User: The target is a DUF2007 domain-containing protein from Muribaculaceae: MKQNHDPVVLLATYTSQPEAHAVKGMLEANGIVCTVSDELMSTIYGGIGAFPARLYVLRSQLALAQQLLAEHNDV
The starting binder is an antibody Fv: VH: EVQLVESGGGLVKPGGSLRLSCAASGYTSDKYYTHWVRQAPGKGLEWIGYIDLENDVTHYNEKFKTRFTISVDKAKNSAYLQMNSLRAEDTAVYYCTRSKKYLLAFLYWGQGTLVTVSS VL: DIQMTQSPSSLSASVGDRVTITCRASEDILYSLAWYQQKPGKVPKLLIYDADFLHTGVPSRFSGTGSGTDYTLTISSLQPEDVATYFCQQAYDPPYTFGQGTKLEIK

A model of the two together, with the target as the first chain:
């Protein structure tokens, strides 16, 4: 029996690909491992009813990532 | 903290239209999604869609996409739900709610506004 | 669409009892699960987000657990003011869907 010790979880959903990637860059600069998805769908559809850009992190880093985002959004 | 107040509910005939408003006060920020959620009498909750307050991009539950439109007037700190081609099954209390983009739960709820669709 | 199934649909328990309510998603939702309390005649109120994070101001007798498709809300010692309908909601993939609710009553 082996459990996943640090699964991937959803941190945030953005309607703007540039915003998602800016947040990813900020989080990575602070040592957060993260990935953006749905980038291709937004490009294909030209932004019409844009698919959300989802940002994923490791579960162990979720609380810290949320704290970093709270500090940046509230400034 | 933000406070949300819905208005514009009422009685409307099948096939009619109605525009709901959601006024925000208190601490306000464009870093939220404003959602519309409804609850038929004695029933569960159903998500309708949201609008990104920063760029006005919307996402809809496909069930409502052809009849319902979400919009925002940032100058009035208000969001709107335009409902067209109303049916009896649309009878519900309509809530506006807000979530953060990085905290995907409905943090703030208005008191709701009742829409009744009946002959 | 991700279907959310709650059980039981209703529950009657005594003050002081440990109460558990379960929620099952039709697919893995990666901990993106919230719990809401709706007291009679009131609007829903957030209790738990991201499966196990307690929202500010919520009493510590409430807790969440789970992973994958199976999630649980626990009230460690039921209080009279906990009479409500409880809803789970997945926040993983739109349309964001709710469980059908669990009505909790005091014996």
């Amino acid at each position: 029996m082996k459990q996943n010790h640090d699964p991937v979880v959803l941190l945030a959903t953005y309607t703007s690909q540039p915003e998602a990637h800016a947040v990813k860059g900020m989080l990575e600069a602070n040592g957060i491992v993260c990935t953006v998805s749905d980038e291709l769908m937004s490009t294909i559809y030209g932004g019409i009813g844009a698919f959300p850009a989802r940002l994923y992190v490791l579960r162990s880093q979720l609380a810290l990532a949320q704290q970093l985002l709270a500090e940046h959004n509230d400034v | 903290e933000v406070q949300l107040v819905e208005s514009g509910g009422g009685l409307v005939k099948p096939g009619g239209s109605l525009r709901l408003s959601c006024a925000a006060s208190g601490y306000t920020s464009d870093k939220y999604y404003t959602h519309w959620v409804r609850q038929a009498p004695g029933k569960g909750l159903e998500w309708i869609g949201y609008i990104d307050l920063e760029n006005d991009v919307t996402h809809y539950n496909e069930k409502f996409k052809t009849r319902f439109t979400i919009s925002v007037d940032k100058a009035k700190n208000s969001a709107y739900l335009q409902m067209n081609s109303l049916r009896a099954e649309d009878t519900a209390v309509y809530y506006c709610t807000r979530s953060k983009k990085y905290l995907l739960a409905f943090l703030y709820w208005g008191q709701g506004t009742l829409v009744t669709v009946s002959s | 669409d991700i279907q959310m199934t709650q059980s039981p649909s209703s529950l009657s328990a005594s003050v002081g009892d440990r109460v558990t309510i379960t929620c099952r998603a039709s697919e893995d939702i990666l901990y993106s699960l919230a719990w809401y309390q709706q007291k009679p005649g009131k609007v829903p109120k957030l209790l738990i987000y991201d499966a196990d994070f307690l929202h500010t101001g919520v009493p510590s007798r409430f807790s969440g657990t789970g992973s994958g498709t199976d999630y649980t809300l626990t009230i460690s010692s039921l209080q009279p003011e906990d009479v409500a309908t409880y809803f789970c909601q997945q926040a993983y993939d739109p349309p964001y869907t709710f469980g059908q609710g669990t009505k909790l009553e005091i014996k």
Where do they meet?

Reply: The site spans the target strand from V8 to Y14, the loop at T15, R54 on another strand, and helical residues including E19 and the stretch from R59 to A70. All structures and outcomes here are computed, not measured. Numbering is sequential along each chain. Binder residues are marked heavy or light; the rest belong to the target.

User: Light Y92F with light D93N: good idea or bad idea for binding?

Reply: Good idea; predicted affinity rises, and this becomes the running best. In CDR-L3, light F92 still rests against L10 and adds a backbone hydrogen bond with R54. Light N93 trades a salt bridge to R54 for a hydrogen bond, while light L30 loses its packing on Y56. Either replacement could be responsible.

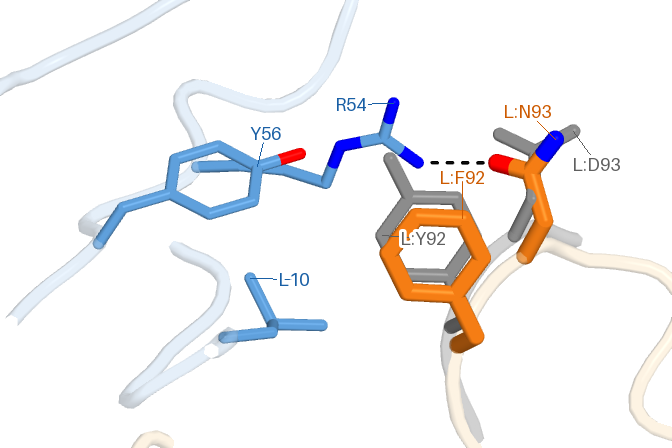
Light Y92F and D93N near L10, R54 and Y56, with old side chains gray, new ones orange and target residues blue. Only one of the repeated predictions is pictured each time, with dashes for its possible hydrogen bonds; the text goes by what most predictions agree on, which may be fewer bonds.

User: True or false: compared with the running best, heavy K101G with heavy L104P changes binding very little.

Reply: False; predicted binding deteriorates sharply, with no reliable pose. In CDR-H3, heavy K101 pairs backbones with T13, lies against Y14 and forms a salt bridge with E19, while heavy L104 grazes T13. Glycine removes the charged side chain, and proline may distort the loop.

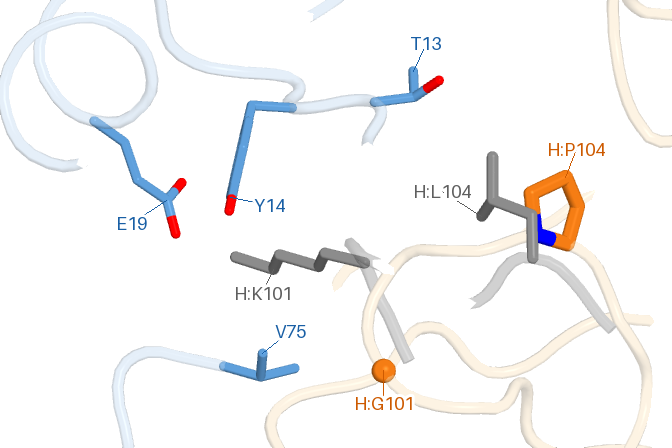
Heavy K101G and L104P overlaid on the earlier pose, near T13, Y14 and E19.

User: Would heavy S29R with light S32W disrupt binding?

Reply: Yes, severely, in the prediction, which finds no convincing placement. These CDR-H1 and CDR-L1 serines only brush V75 and L10, respectively. One or both positions may lack room for a large side chain.

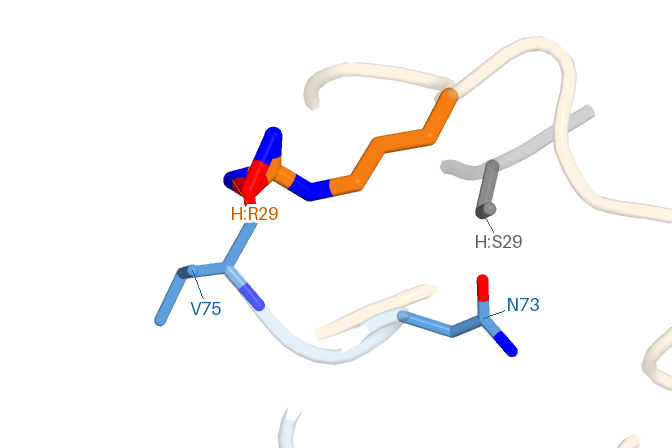
Heavy S29R near N73 and V75.

User: Following heavy D52N and heavy N55Y, how does the binder compare with the running best?

Reply: It is predicted to bind far worse, without a dependable pose. Both original CDR-H2 residues hydrogen-bond to T15, and heavy N55 also reaches E19. Removing the negative charge of heavy D52 near E19 might seem helpful, but the pair probably upsets the polar fit around T15.

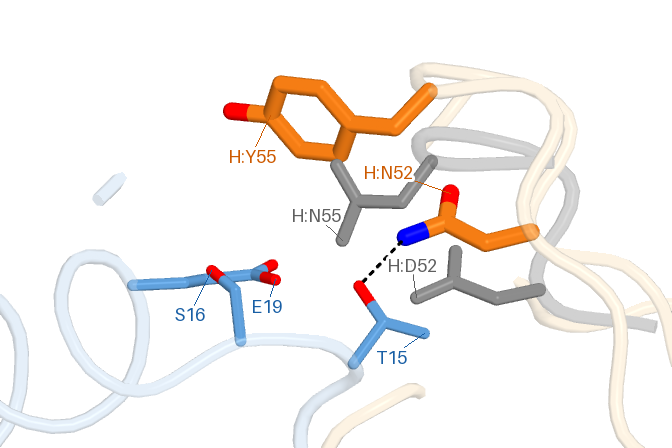
Heavy D52N and N55Y near T15, S16 and E19.

User: State whether heavy D52N with light L30V is favourable or unfavourable.

Reply: Strongly unfavourable, as modelled; again the pose is uncertain. Light L30, in CDR-L1, only skims V8, V9, L10 and Y56. Suspicion therefore falls on heavy D52N, shared with the previous step, although it is never tested alone.

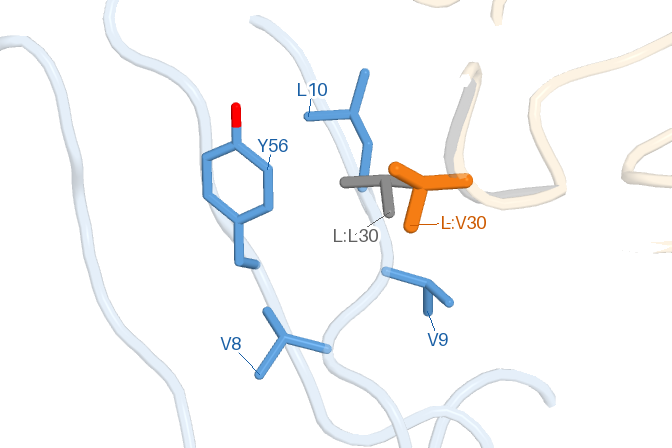
Light L30V overlaid on the earlier pose, near V8, V9, L10 and Y56.

User: Is heavy D56G a good or bad idea?

Reply: Neither, really. Predicted binding holds steady, and the running best stays. Neither side of this CDR-H2 replacement makes a lasting target contact, which probably explains the tolerance.

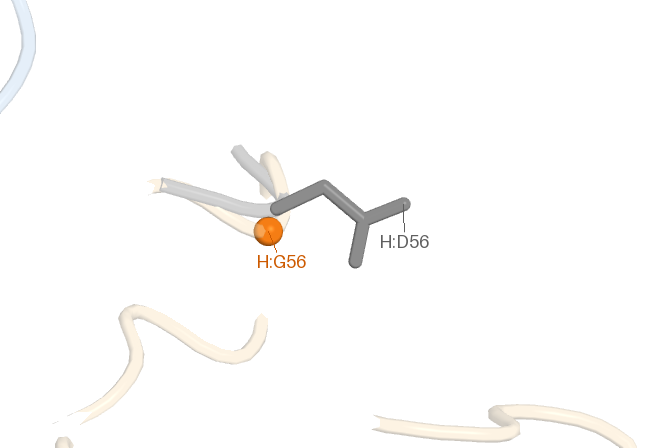
Heavy D56G, with no target residue close enough to draw.

User: True or false: heavy D52E with light F92L makes little difference.

Reply: False; computed binding deteriorates. The longer heavy E52 keeps the hydrogen bond and packing at T15, and remains near E19. Light L92 still meets L10 but loses the backbone bond with R54. The missing ring may matter, though the two effects cannot be separated.

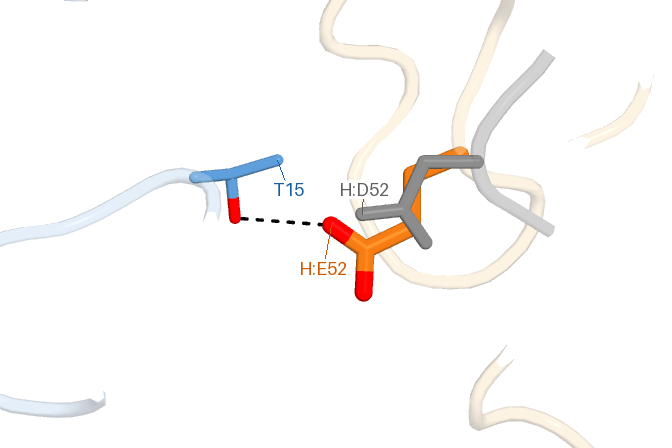
Heavy D52E beside T15.

User: Would heavy L103F with light L30F disrupt binding?

Reply: Yes, binding is expected to weaken. Like the leucines, the new rings make only glancing contact, heavy F103 with L11 and light F30 with V8 to L10 and Y56. Light F92 even gains packing on R54 and Y56, so the contacts do not explain the decline.

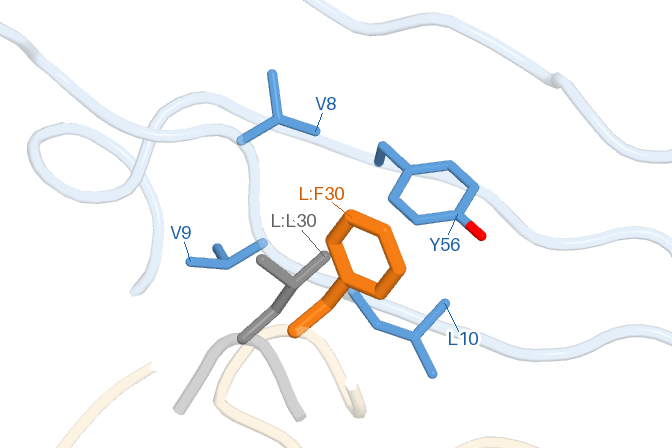
Light L30F near V8, V9, L10 and Y56.

User: How does the binder compare following light I29V and light L30N?

Reply: It is predicted to bind better and becomes the running best. Light position 29 has no stable target contact either way. Light N30, however, turns a faint touch into hydrogen bonds with the backbone of V8 and L10, plus packing on V9. An amide suits an exposed strand backbone, making this the likelier contributor, though it is not isolated.

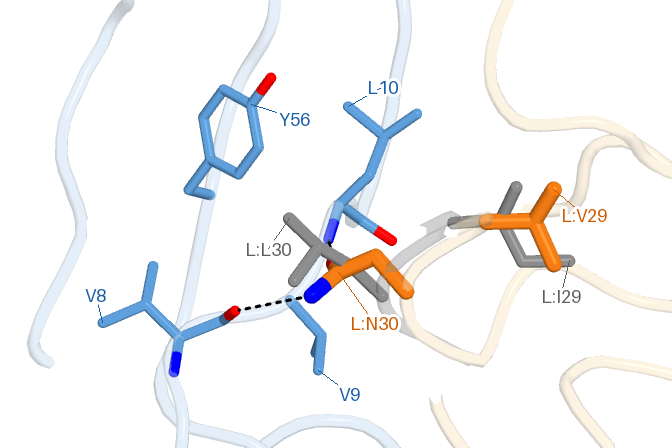
Light L30N and I29V near V8, V9, L10 and Y56.

User: Is heavy K101L favourable or unfavourable?

Reply: Highly unfavourable in the prediction, with no trustworthy pose. This single replacement shows that the lysine matters. Leucine could in principle preserve the backbone bond to T13 and lean on Y14, but it cannot pair with E19, suggesting that charge and reach are important.

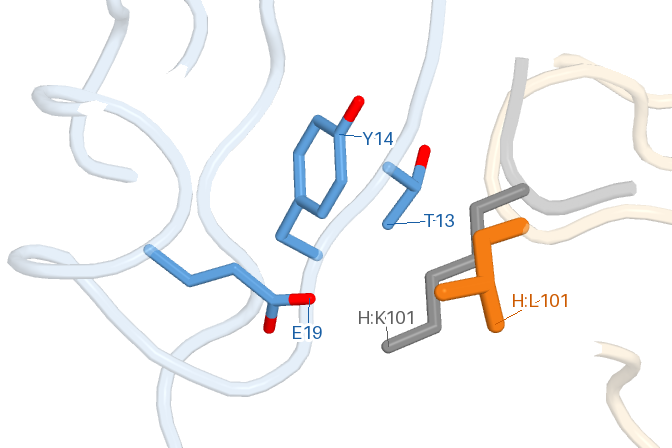
Heavy K101L near T13, Y14 and E19.

User: Heavy L103R with light F92K: good idea or bad?

Reply: Bad idea; predicted binding drops. Heavy R103 remains marginal at L11 and Q66. Light K92 gives up the packing on L10 and the bond with R54, perhaps because a flexible positive side chain fits poorly beside leucine and arginine. Light N30 also loses its V9 and L10 contacts, and heavy Y102 its backbone bond to A70.

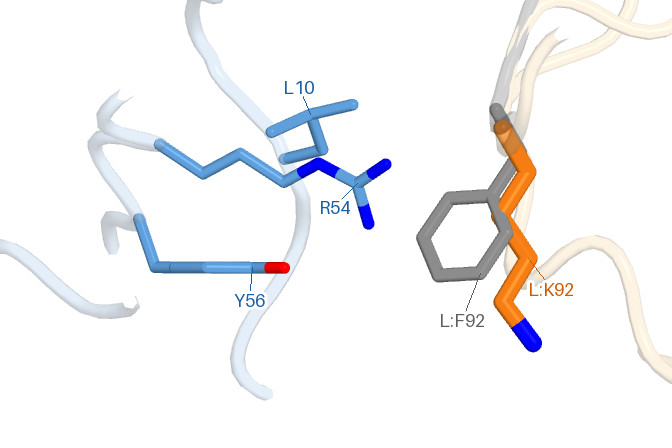
Light F92K near L10, R54 and Y56.

User: True or false: heavy Y102E leaves binding much the same.

Reply: False; modelled binding worsens. This CDR-H3 tyrosine nestles against L11, Q66, L69 and A70, and hydrogen-bonds to D74 and the A70 backbone. Glutamate keeps only L69, and heavy N55 loses its bond to E19. The largely nonpolar patch appears to prefer a broad ring to a charge.

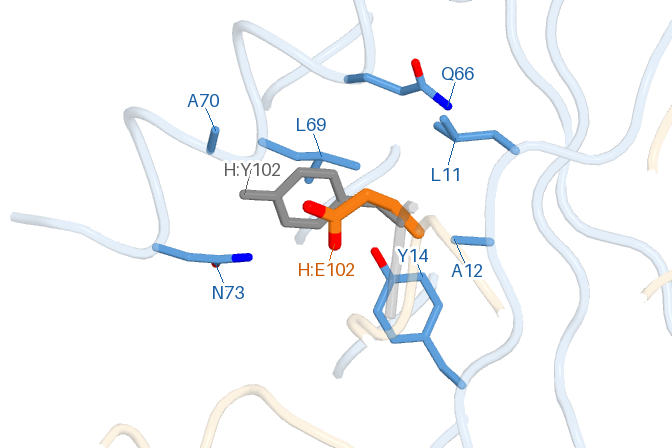
Heavy Y102E near L11, Q66, L69 and A70.

User: Would heavy Y32D with light F92Y disrupt binding?

Reply: No, predicted binding looks undisturbed, and the running best is unchanged. In CDR-H1, heavy D32 drops a faint contact with D74, while heavy Y102 loses its bond to A70. Light Y92 keeps both the L10 packing and the R54 backbone bond, so either aromatic ring seems acceptable.

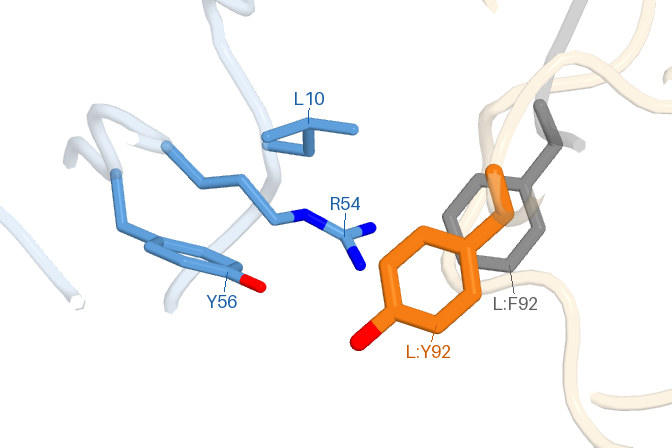
Light F92Y near L10, R54 and Y56.

User: Following heavy H59Y and heavy K100M, how does the binder compare?

Reply: It is expected to bind far worse. Heavy Y59, in CDR-H2, sits more firmly against P52, but heavy M100, in CDR-H3, forfeits a salt bridge to D74. The pose moves, and heavy Y33, heavy N55 and heavy Y102 lose contacts with T15, E19 and A70, respectively. Either added bulk or lost charge could drive the shift.

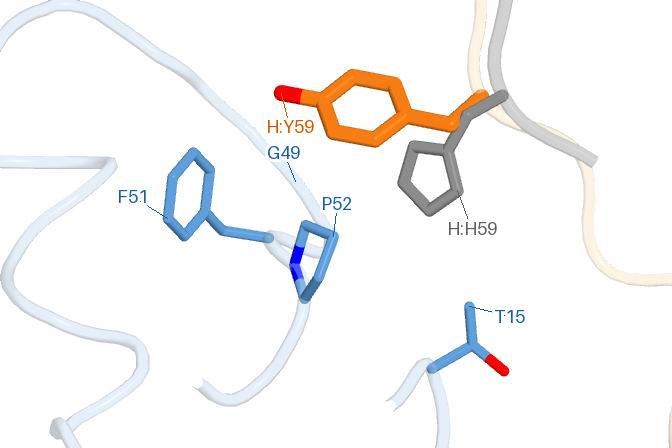
Heavy H59Y near T15, F51 and P52.

User: State whether light A91H is favourable or unfavourable.

Reply: Favourable, by prediction, and it becomes the running best. The contacts do not show why. In CDR-L3, histidine only brushes L10, as alanine does, and the hydrogen bonds from heavy N55 to E19 and light N30 to L10 disappear.

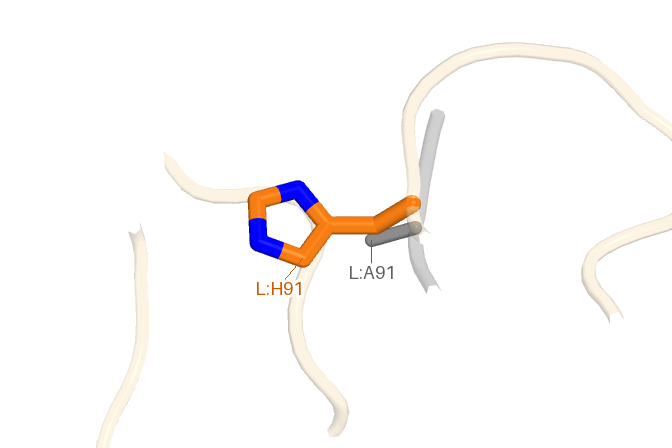
Light A91H, with no target residue close enough to draw.

User: Good idea or bad: light N30W with light D52A?

Reply: Bad idea; computed binding falls steeply, and no pose is credible. Tryptophan replaces the small amide that bonds to the V8 backbone and sits against V9. Alanine removes the CDR-L2 salt bridge to R59. Both losses could contribute.

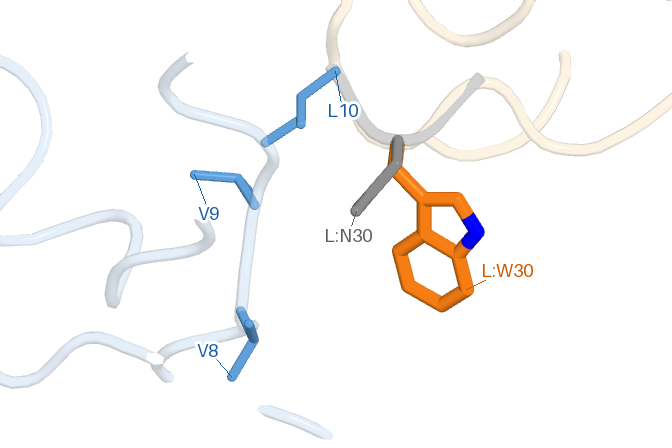
Light N30W overlaid on the earlier pose, near V8, V9 and L10.

User: True or false: heavy Y50I with heavy K101Y changes binding very little.

Reply: False; predicted binding deteriorates greatly. In CDR-H2, heavy I50 swaps slight contacts with T15 and P52 for packing on F51. Heavy Y101 keeps the T13 and Y14 contacts and bonds to N73, but loses the E19 salt bridge. The pose shifts, heavy K31 pairs with E19 instead, and heavy Y33 no longer rests on T15. This fits a need for the lysine, though heavy Y50I may share the blame.

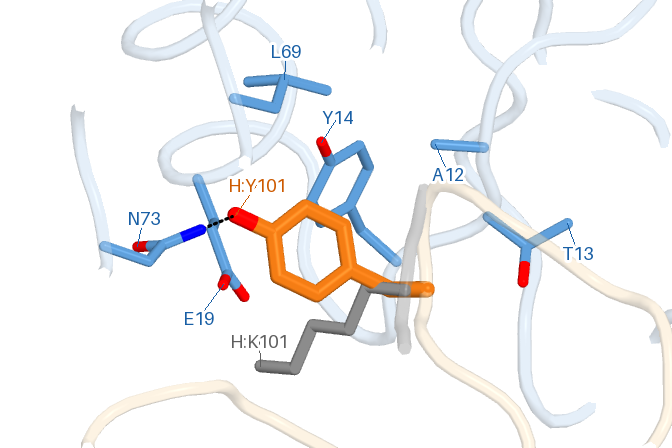
Heavy K101Y near T13, Y14, E19 and N73.

User: Which design comes out best, and what does this target want?

Reply: The best carries light I29V, L30N, A91H, Y92F and D93N, and is predicted to bind far better than the start, with a confidently modelled interface: VH: EVQLVESGGGLVKPGGSLRLSCAASGYTSDKYYTHWVRQAPGKGLEWIGYIDLENDVTHYNEKFKTRFTISVDKAKNSAYLQMNSLRAEDTAVYYCTRSKKYLLAFLYWGQGTLVTVSS VL: DIQMTQSPSSLSASVGDRVTITCRASEDVNYSLAWYQQKPGKVPKLLIYDADFLHTGVPSRFSGTGSGTDYTLTISSLQPEDVATYFCQQHFNPPYTFGQGTKLEIK

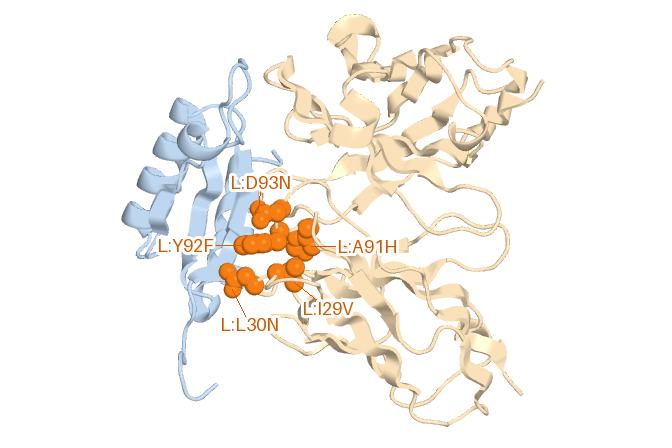
The final complex, with the target pale blue, the binder pale orange and side chains that differ from the start as orange spheres.

Reply: The predictions favour lysine at heavy 101, bridging to E19, and tyrosine at heavy 102, covering L11 and the helix from Q66 to A70. Both are supported by single replacements. Around T15, they favour retaining the short polar heavy D52 and heavy N55, with heavy Y33 bonding to the T13 backbone.

On the light chain, the predictions favour a small amide at 30 for the V8 backbone, an aromatic ring at 92 against L10, and asparagine at 93 beside R54, although that evidence comes from paired replacements. Histidine at light 91 helps for unclear reasons. The best design also keeps light D52 paired with R59, light D50 bonded to Q66, and the rings of light Y31 and light F53 against V9 and L62, respectively.

The predictions argue against removing salt bridges to E19, D74 or R59, putting charges in place of the rings at heavy 102 and light 92, and adding bulk merely because an existing contact is faint.